# Mutating a helical minibinder against a putative Polyangiales acetyltransferase

The starting design was a 78-residue minibinder that laid two helices against a putative acetyltransferase from Polyangiales, or possibly one domain of it.

Target sequence: MQLTPVVLEGIRVRLEPLRTDLLDELARAALSAPVELWTYIPYRMGSREDLGRLFEHAMAMHEARSGITFLTRLRATGEVVGGTSMLCVDATHRRLEIGFTWILPRWQRTFVNTEVKLLQLTHAFEVLRAMRVEFKTDANNARSRAALGRLGATEEGMLRRHMFRWDGSVRDSTMFSIVDTDWPLTKPRLESLVGVTP

Starting binder: MKKLIEQAIELAEMFPHAIEDYAAELKEILKMGKEGGFESKEEFIKQLKELIKEAIEKFKELKEEFKELKKEFKKELK

Computed backbone of the complex, before any changes:
Amino acid sequence: MQLTPVVLEGIRVRLEPLRTDLLDELARAALSAPVELWTYIPYRMGSREDLGRLFEHAMAMHEARSGITFLTRLRATGEVVGGTSMLCVDATHRRLEIGFTWILPRWQRTFVNTEVKLLQLTHAFEVLRAMRVEFKTDANNARSRAALGRLGATEEGMLRRHMFRWDGSVRDSTMFSIVDTDWPLTKPRLESLVGVTP
Amino acid sequence: MKKLIEQAIELAEMFPHAIEDYAAELKEILKMGKEGGFESKEEFIKQLKELIKEAIEKFKELKEEFKELKKEFKKELK
């Protein structure tokens, strides 16, 4: 299982791997967002310097083939509407994490997140041949937990005192998963939720 | 005119997504409250209030987008 940067193209959204020439566009989108967007994101995201560190981390992951950070675009307009990552690749055990997902408020609770996950999960299970895809979310993040439940992910438990939030408080995390034997049933569910257009 | 119709369809499709997601989030908040999953009662109330506020604002925004689209249709008919 090798994870190389790749464009993932859907019906209405496109996931484009971060590149050096996209930092300004990332910054314009992310810094335009209200500060509350970042409540449950474990990294500080309030300045261009913060985004520069994110960008450097993303480039290092791409080079090491250990993860991909994407910009999420609408196909119709090219507009950046969010970002997401495939992380923590373990080739020996054929598993990875999907996380660091943010969606600009206008596009929250629309088709965007479901199609993004459909694209990432299709790539993980059908191209990378993953056995397991993990999701970790702040235990207080009801929105993320509800979204994962709607995808058909299995809630596996709580990682107590898992990490620090960006403000220094202690975060418990809830672990969810989708595994390879789930995927034949999960894929049609996601396709239905996205809405198959003609 | 075709572009305006496509915009109206996309806007209309956003309503079911929003309704289902807010319902699922409310159900998750209720579940977490019953199971003692919030760090505090204050956090539970905060999340509930924030979700209700976000839902109200989302539907107001969708309504305003429909009003703007209606104006654009009237311009096309002149």

Helix 1 made most of the contacts. Its Met14 and His17 rested against the target's stretch from Arg106 to Phe111, while Glu20, Asp21, Glu25 and Glu28 formed salt bridges with target arginines. Farther along, Met32 lay against the target's Asn140, Ala142 and Arg145. Helix 2 added Glu54, Lys58 and Glu65, which reached the target's Arg106, Gln108 and Arg109.

All structures and binding outcomes here were estimated computationally, and none was measured. Each design was made from, and compared with, the best one so far, called the parent.

## Gly37Arg

Modeling suggested that the binder gained affinity with Gly37Arg. Gly37, in the loop between the binder's helices, had only grazed the target's Asn140. Arginine hydrogen-bonded to Asn140 and formed a salt bridge with the target's Asp172. A long, positive side chain probably helped by reaching an acidic partner that glycine could not use. This design became the parent.

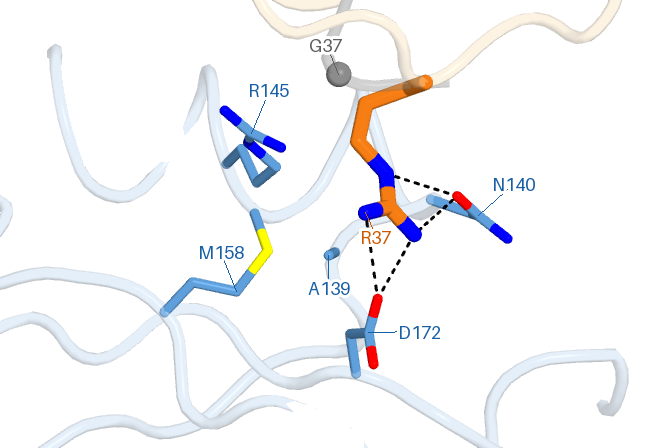
Gly37Arg near the target's Asn140 and Asp172, with the old residue in gray, the new side chain in orange and target residues in blue. Throughout, dashed lines are the polar contacts of just the one model drawn; the text counts only contacts that most of the models share.

## Met14Asn

Swapped into the parent, Met14Asn left predicted binding about the same. The helix 1 methionine had lain against the target's Arg106, Trp107 and Phe111. Asparagine instead touched Thr110 and hydrogen-bonded to the backbone of Phe111, so a polar contact may have offset the lost packing. The parent stayed.

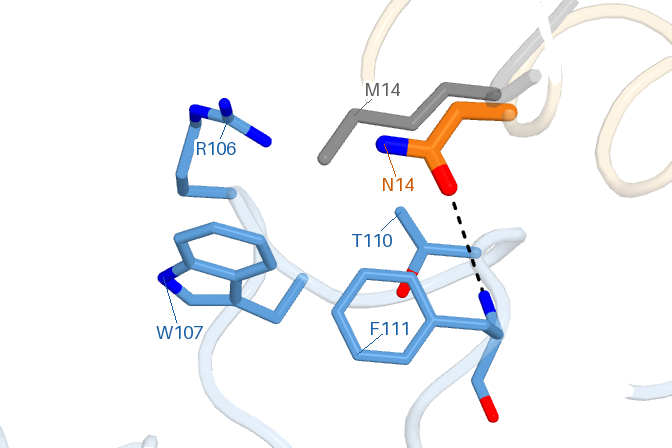
Met14Asn beside the target's Arg106, Trp107, Thr110 and Phe111.

## Glu13Asp, Glu28His, Lys31Gln and Lys58Arg

The variant carrying Glu13Asp, Glu28His, Lys31Gln and Lys58Arg had far lower predicted affinity than the parent. Glu13, Glu28 and Lys31 had formed salt bridges with the target's Arg12, Arg145 and Glu155, respectively, and Lys58 had hydrogen-bonded to the target's backbone. The variant could not be placed reliably on the target, so there were no new contacts to interpret and no single mutation to blame. It was discarded.

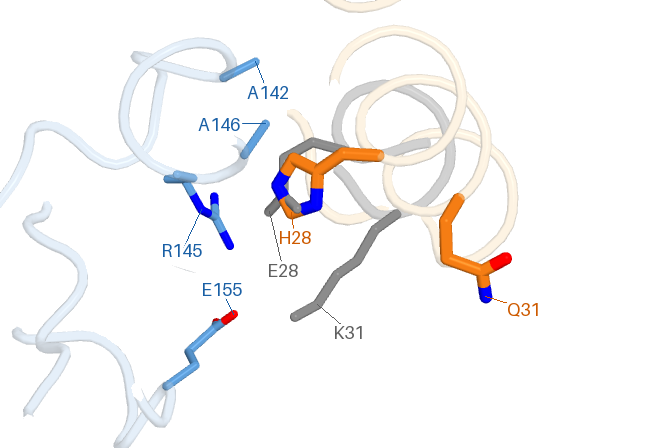
Glu28His and Lys31Gln with the target's Ala142, Arg145, Ala146 and Glu155.

## Glu28Met

Predicted affinity improved after Glu28Met. The helix 1 glutamate had paired with the target's Arg145, but also sat close to the negatively charged Glu155. Methionine gave up the salt bridge and settled against Ala142, Arg145 and Ala146. Covering the alanines with a nonpolar side chain while removing the repulsion was apparently worth more than the ion pair. This became the new parent.

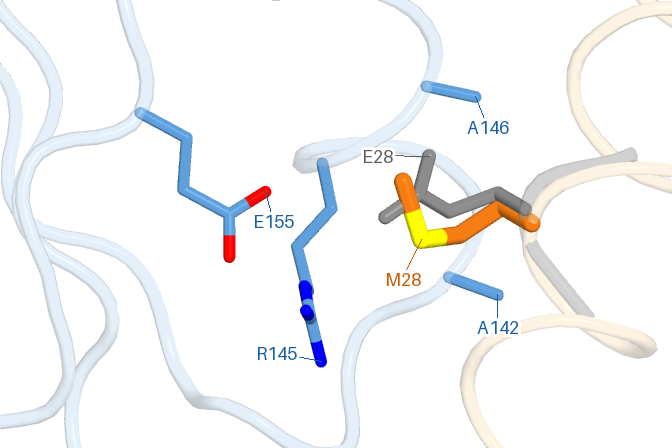
Glu28Met beside the target's Ala142, Arg145, Ala146 and Glu155.

## Met32Ile

The predicted effect of Met32Ile was neutral. Like methionine, isoleucine touched the target's Asn140 and Ala142, suggesting that either aliphatic side chain could fill this spot on helix 1. The binder's Arg37 lost its hydrogen bond to Asn140 and moved toward Ala139, Met158 and the like-charged Arg145, but kept its salt bridge with Asp172. Met32 was retained.

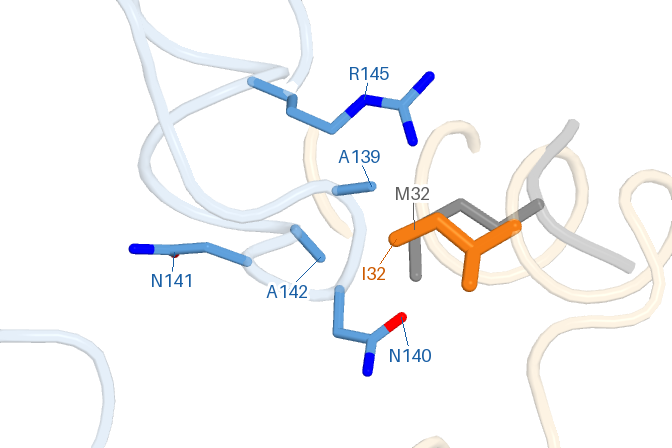
Met32Ile near the target's Asn140, Ala142 and Arg145.

## Glu13Leu

In the model, the binder retained its affinity with Glu13Leu. The helix 1 salt bridge to the target's Arg12 disappeared, and leucine only brushed Arg12 and Val194. That ion pair probably contributed little, as is common when charges are exposed to water. The parent was unchanged.

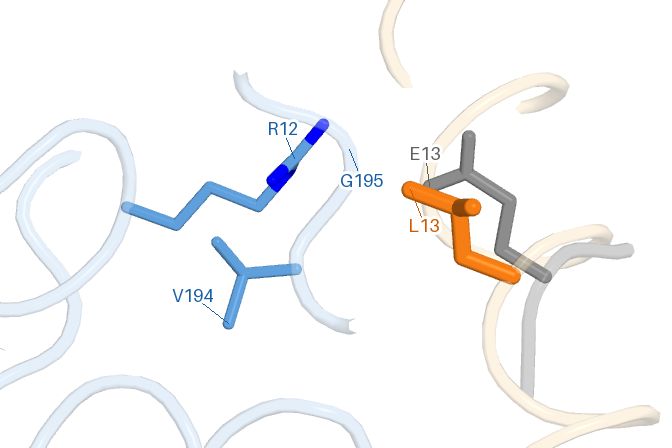
Glu13Leu with the target's Arg12, Val194 and Gly195.

## Met14Asn with Met28 in place

Introduced into the newer parent, Met14Asn again made little difference to predicted binding. Methionine had touched the target's Arg106, Trp107, Thr110 and Phe111, whereas asparagine kept only Thr110. No backbone hydrogen bond appeared this time, which suggested that methionine's packing was dispensable even without that compensation. The mutation was not adopted here.

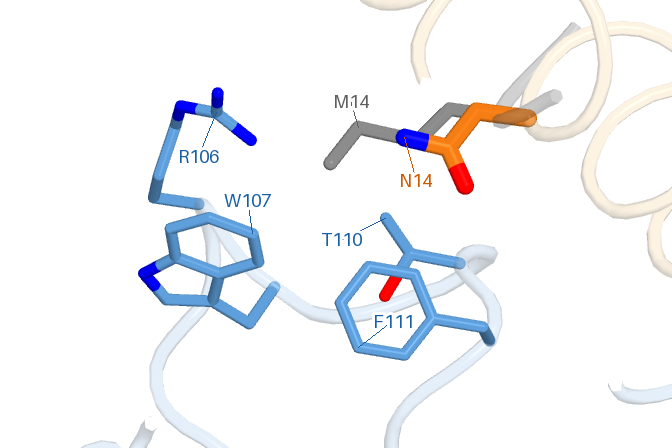
Met14Asn among the target's Arg106, Trp107, Thr110 and Phe111.

## Lys58Glu

The Lys58Glu variant had lower predicted affinity than the parent. From helix 2, lysine had hydrogen-bonded to the backbone of the target's Arg106 and Gln108 and leaned against Arg109. Glutamate only skimmed Gln108 and Arg109, and the binder's Glu10 and Met14 lost contacts with Phe111 and Arg106, respectively.

Reversing a positive charge beside arginines can look attractive, but a carboxylate cannot donate hydrogen bonds to backbone carbonyls. Those bonds probably outweighed lysine's repulsion from Arg106. Lys58 stayed.

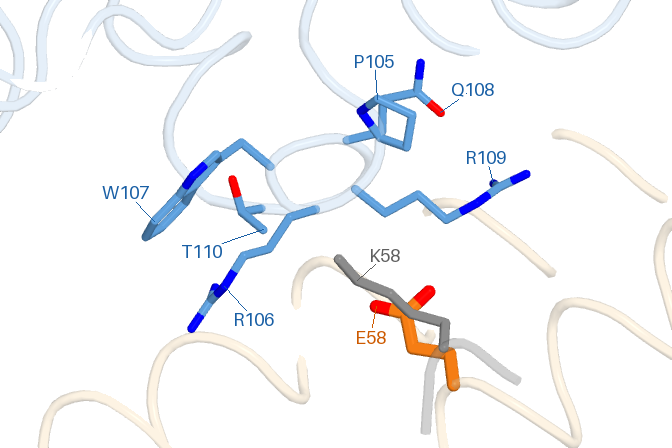
Lys58Glu beside the target's Arg106, Gln108 and Arg109.

## Asp21Glu, Met32Phe, Glu35Lys and Glu54Asp

Predicted affinity fell after Asp21Glu, Met32Phe, Glu35Lys and Glu54Asp were made together. Glu21 added a salt bridge to the target's Arg109, and Phe32 added contact with Arg145. However, Lys35 lost glutamate's pairing with Arg145, and the shorter Asp54 held Arg109 but no longer reached Arg143. The binder's Arg37 also left Asp172 and approached Arg145. Any of these lost salt bridges could have contributed, and the whole set was dropped.

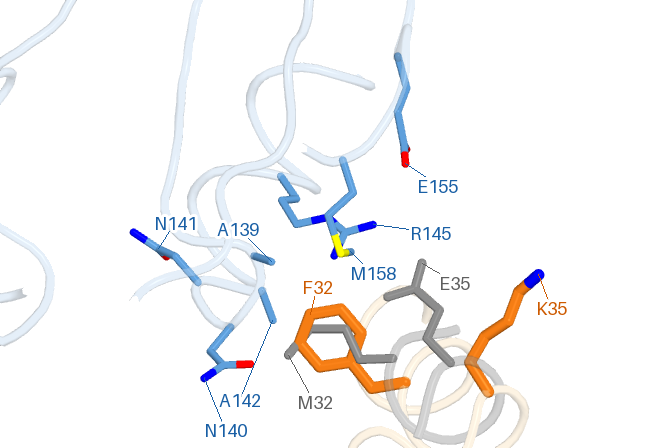
Met32Phe and Glu35Lys near the target's Asn140, Ala142, Arg145 and Glu155.

## Glu20Leu

The binding forecast for Glu20Leu was essentially unchanged. The helix 1 glutamate had formed a salt bridge with the target's Arg150, which leucine met only lightly. The binder's Asp21 still paired with that arginine, perhaps making Glu20 redundant. The parent was kept.

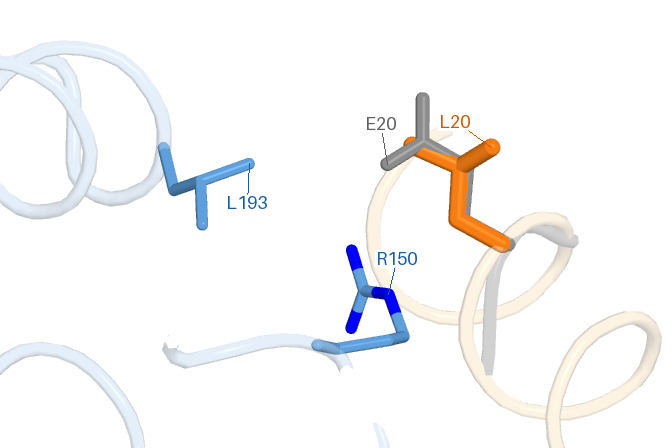
Glu20Leu with the target's Arg150 and Leu193.

## Glu10Asp

Modeling indicated that Glu10Asp preserved affinity. Early in helix 1, glutamate had rested against the target's Phe111, while the shorter aspartate formed a salt bridge with Arg12 instead. The exchange seemed to be an even one, and Glu10 remained.

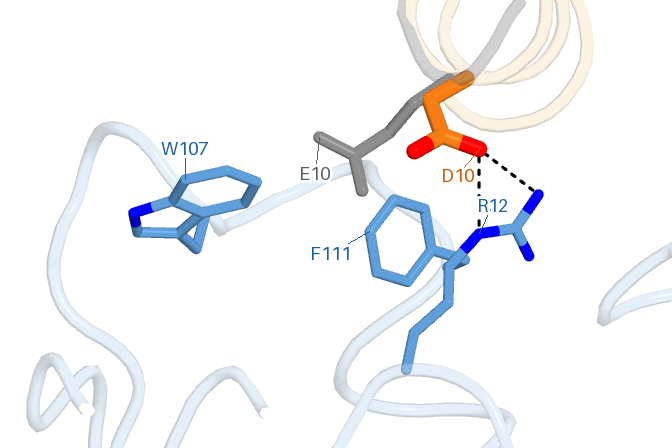
Glu10Asp near the target's Arg12, Trp107 and Phe111.

## Met14Asn, Pro16Lys, Glu20Leu and Glu65Asp

Placed together in the parent, Met14Asn, Pro16Lys, Glu20Leu and Glu65Asp boosted predicted binding. Asn14 gave up the target's Arg106 and Trp107, stayed against Thr110 and Phe111, and hydrogen-bonded to the Phe111 backbone. Pro16 had made no consistent contact, whereas Lys16 hydrogen-bonded to the backbone of the target's Leu193. Leu20 lay against Arg150 in place of the salt bridge, and Asp65 kept glutamate's pairing with Arg106. The binder's Glu10 and Glu61 also gained salt bridges to Arg12 and Arg106, respectively.

Met14Asn and Glu20Leu had each been neutral alone, so the gain may have come from the other mutations or from the combination. Lys16's new bond was a plausible contributor, but it was never tested separately. All four mutations went into the new parent.

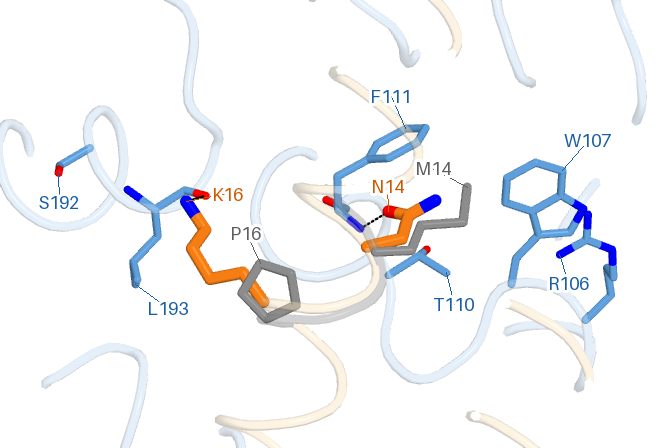
Met14Asn and Pro16Lys near the target's Thr110, Phe111, Ser192 and Leu193.

## Glu61Gln

The Glu61Gln variant roughly matched the parent in predicted affinity. The helix 2 glutamate had touched and paired with the target's Arg106, while glutamine made no lasting contact. With the binder's Asp65 still bridging to Arg106, another acid may have added little. The parent stood.

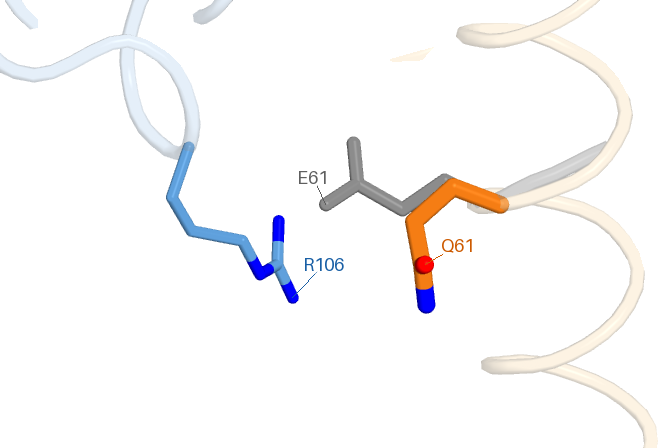
Glu61Gln beside the target's Arg106.

## His17Met

Computed affinity was about the same after His17Met. The helix 1 histidine had touched the target's Thr110, Phe111 and Thr114 and hydrogen-bonded to the Leu193 backbone. Methionine lay against only Thr110 and Leu193. Nonpolar contact with the leucine may have made up the difference, though the contacts did not settle this. His17 was kept.

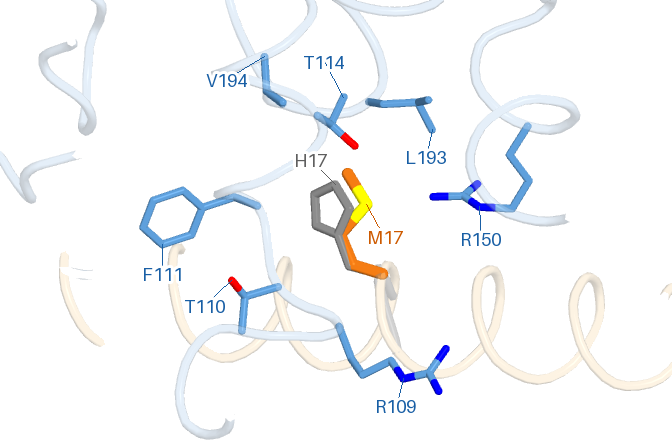
His17Met among the target's Thr110, Phe111, Thr114 and Leu193.

## Met32Tyr

The predicted effect of Met32Tyr on binding was negative. Tyrosine kept contact with the target's Ala142, exchanged Asn140 for Arg145, and hydrogen-bonded to the Ala139 backbone. Meanwhile, the binder's Arg37 lost its salt bridge with Asp172 and came close to Arg145.

That bridge had also broken in the design containing Phe32, but survived with Ile32. An aromatic ring here probably displaced Arg37, costing more than the new hydrogen bond returned. Met32 stayed.

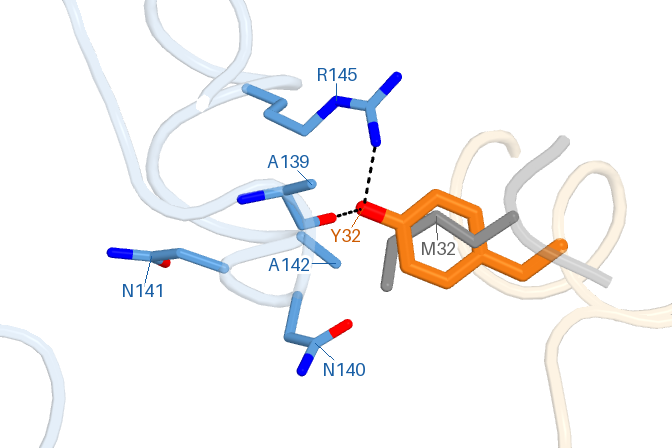
Met32Tyr near the target's Ala139, Asn140, Ala142 and Arg145.

## What the predictions favored

The best design overall carried Met14Asn, Pro16Lys, Glu20Leu, Glu28Met, Gly37Arg and Glu65Asp. Its modeled interface was confident, and it was predicted to bind far better than the start.

Final binder: MKKLIEQAIELAENFKHAILDYAAELKMILKMGKEGRFESKEEFIKQLKELIKEAIEKFKELKEDFKELKKEFKKELK

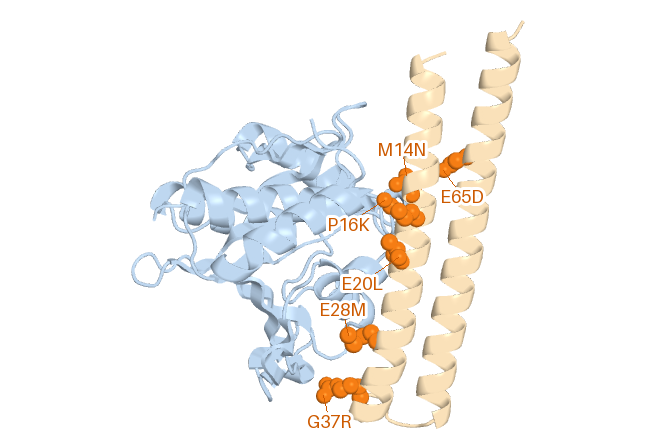
The final complex, with the target in pale blue, the binder in pale orange and side chains that differ from the start as orange spheres.

The clearest predicted preferences were for arginine at binder position 37, reaching the target's Asp172, and a nonpolar methionine at 28, covering Ala142 and Ala146. The models also favored an aliphatic side chain at 32 and lysine at 58 to donate hydrogen bonds to the target's backbone. Lys16 made a similar bond, but had support only as part of a group.

The binder's Asp21, Tyr22, Glu25 and Glu54 engaged the target's Arg109 in both the starting and final models, although none was tested alone. Positions 10, 13, 14, 17, 20 and 61 each tolerated the substitution tried, so not every salt bridge to this arginine-rich surface appeared necessary. The predictions argued against an acid at 58 or at 28, and against an aromatic ring at 32 that might push Arg37 away from Asp172.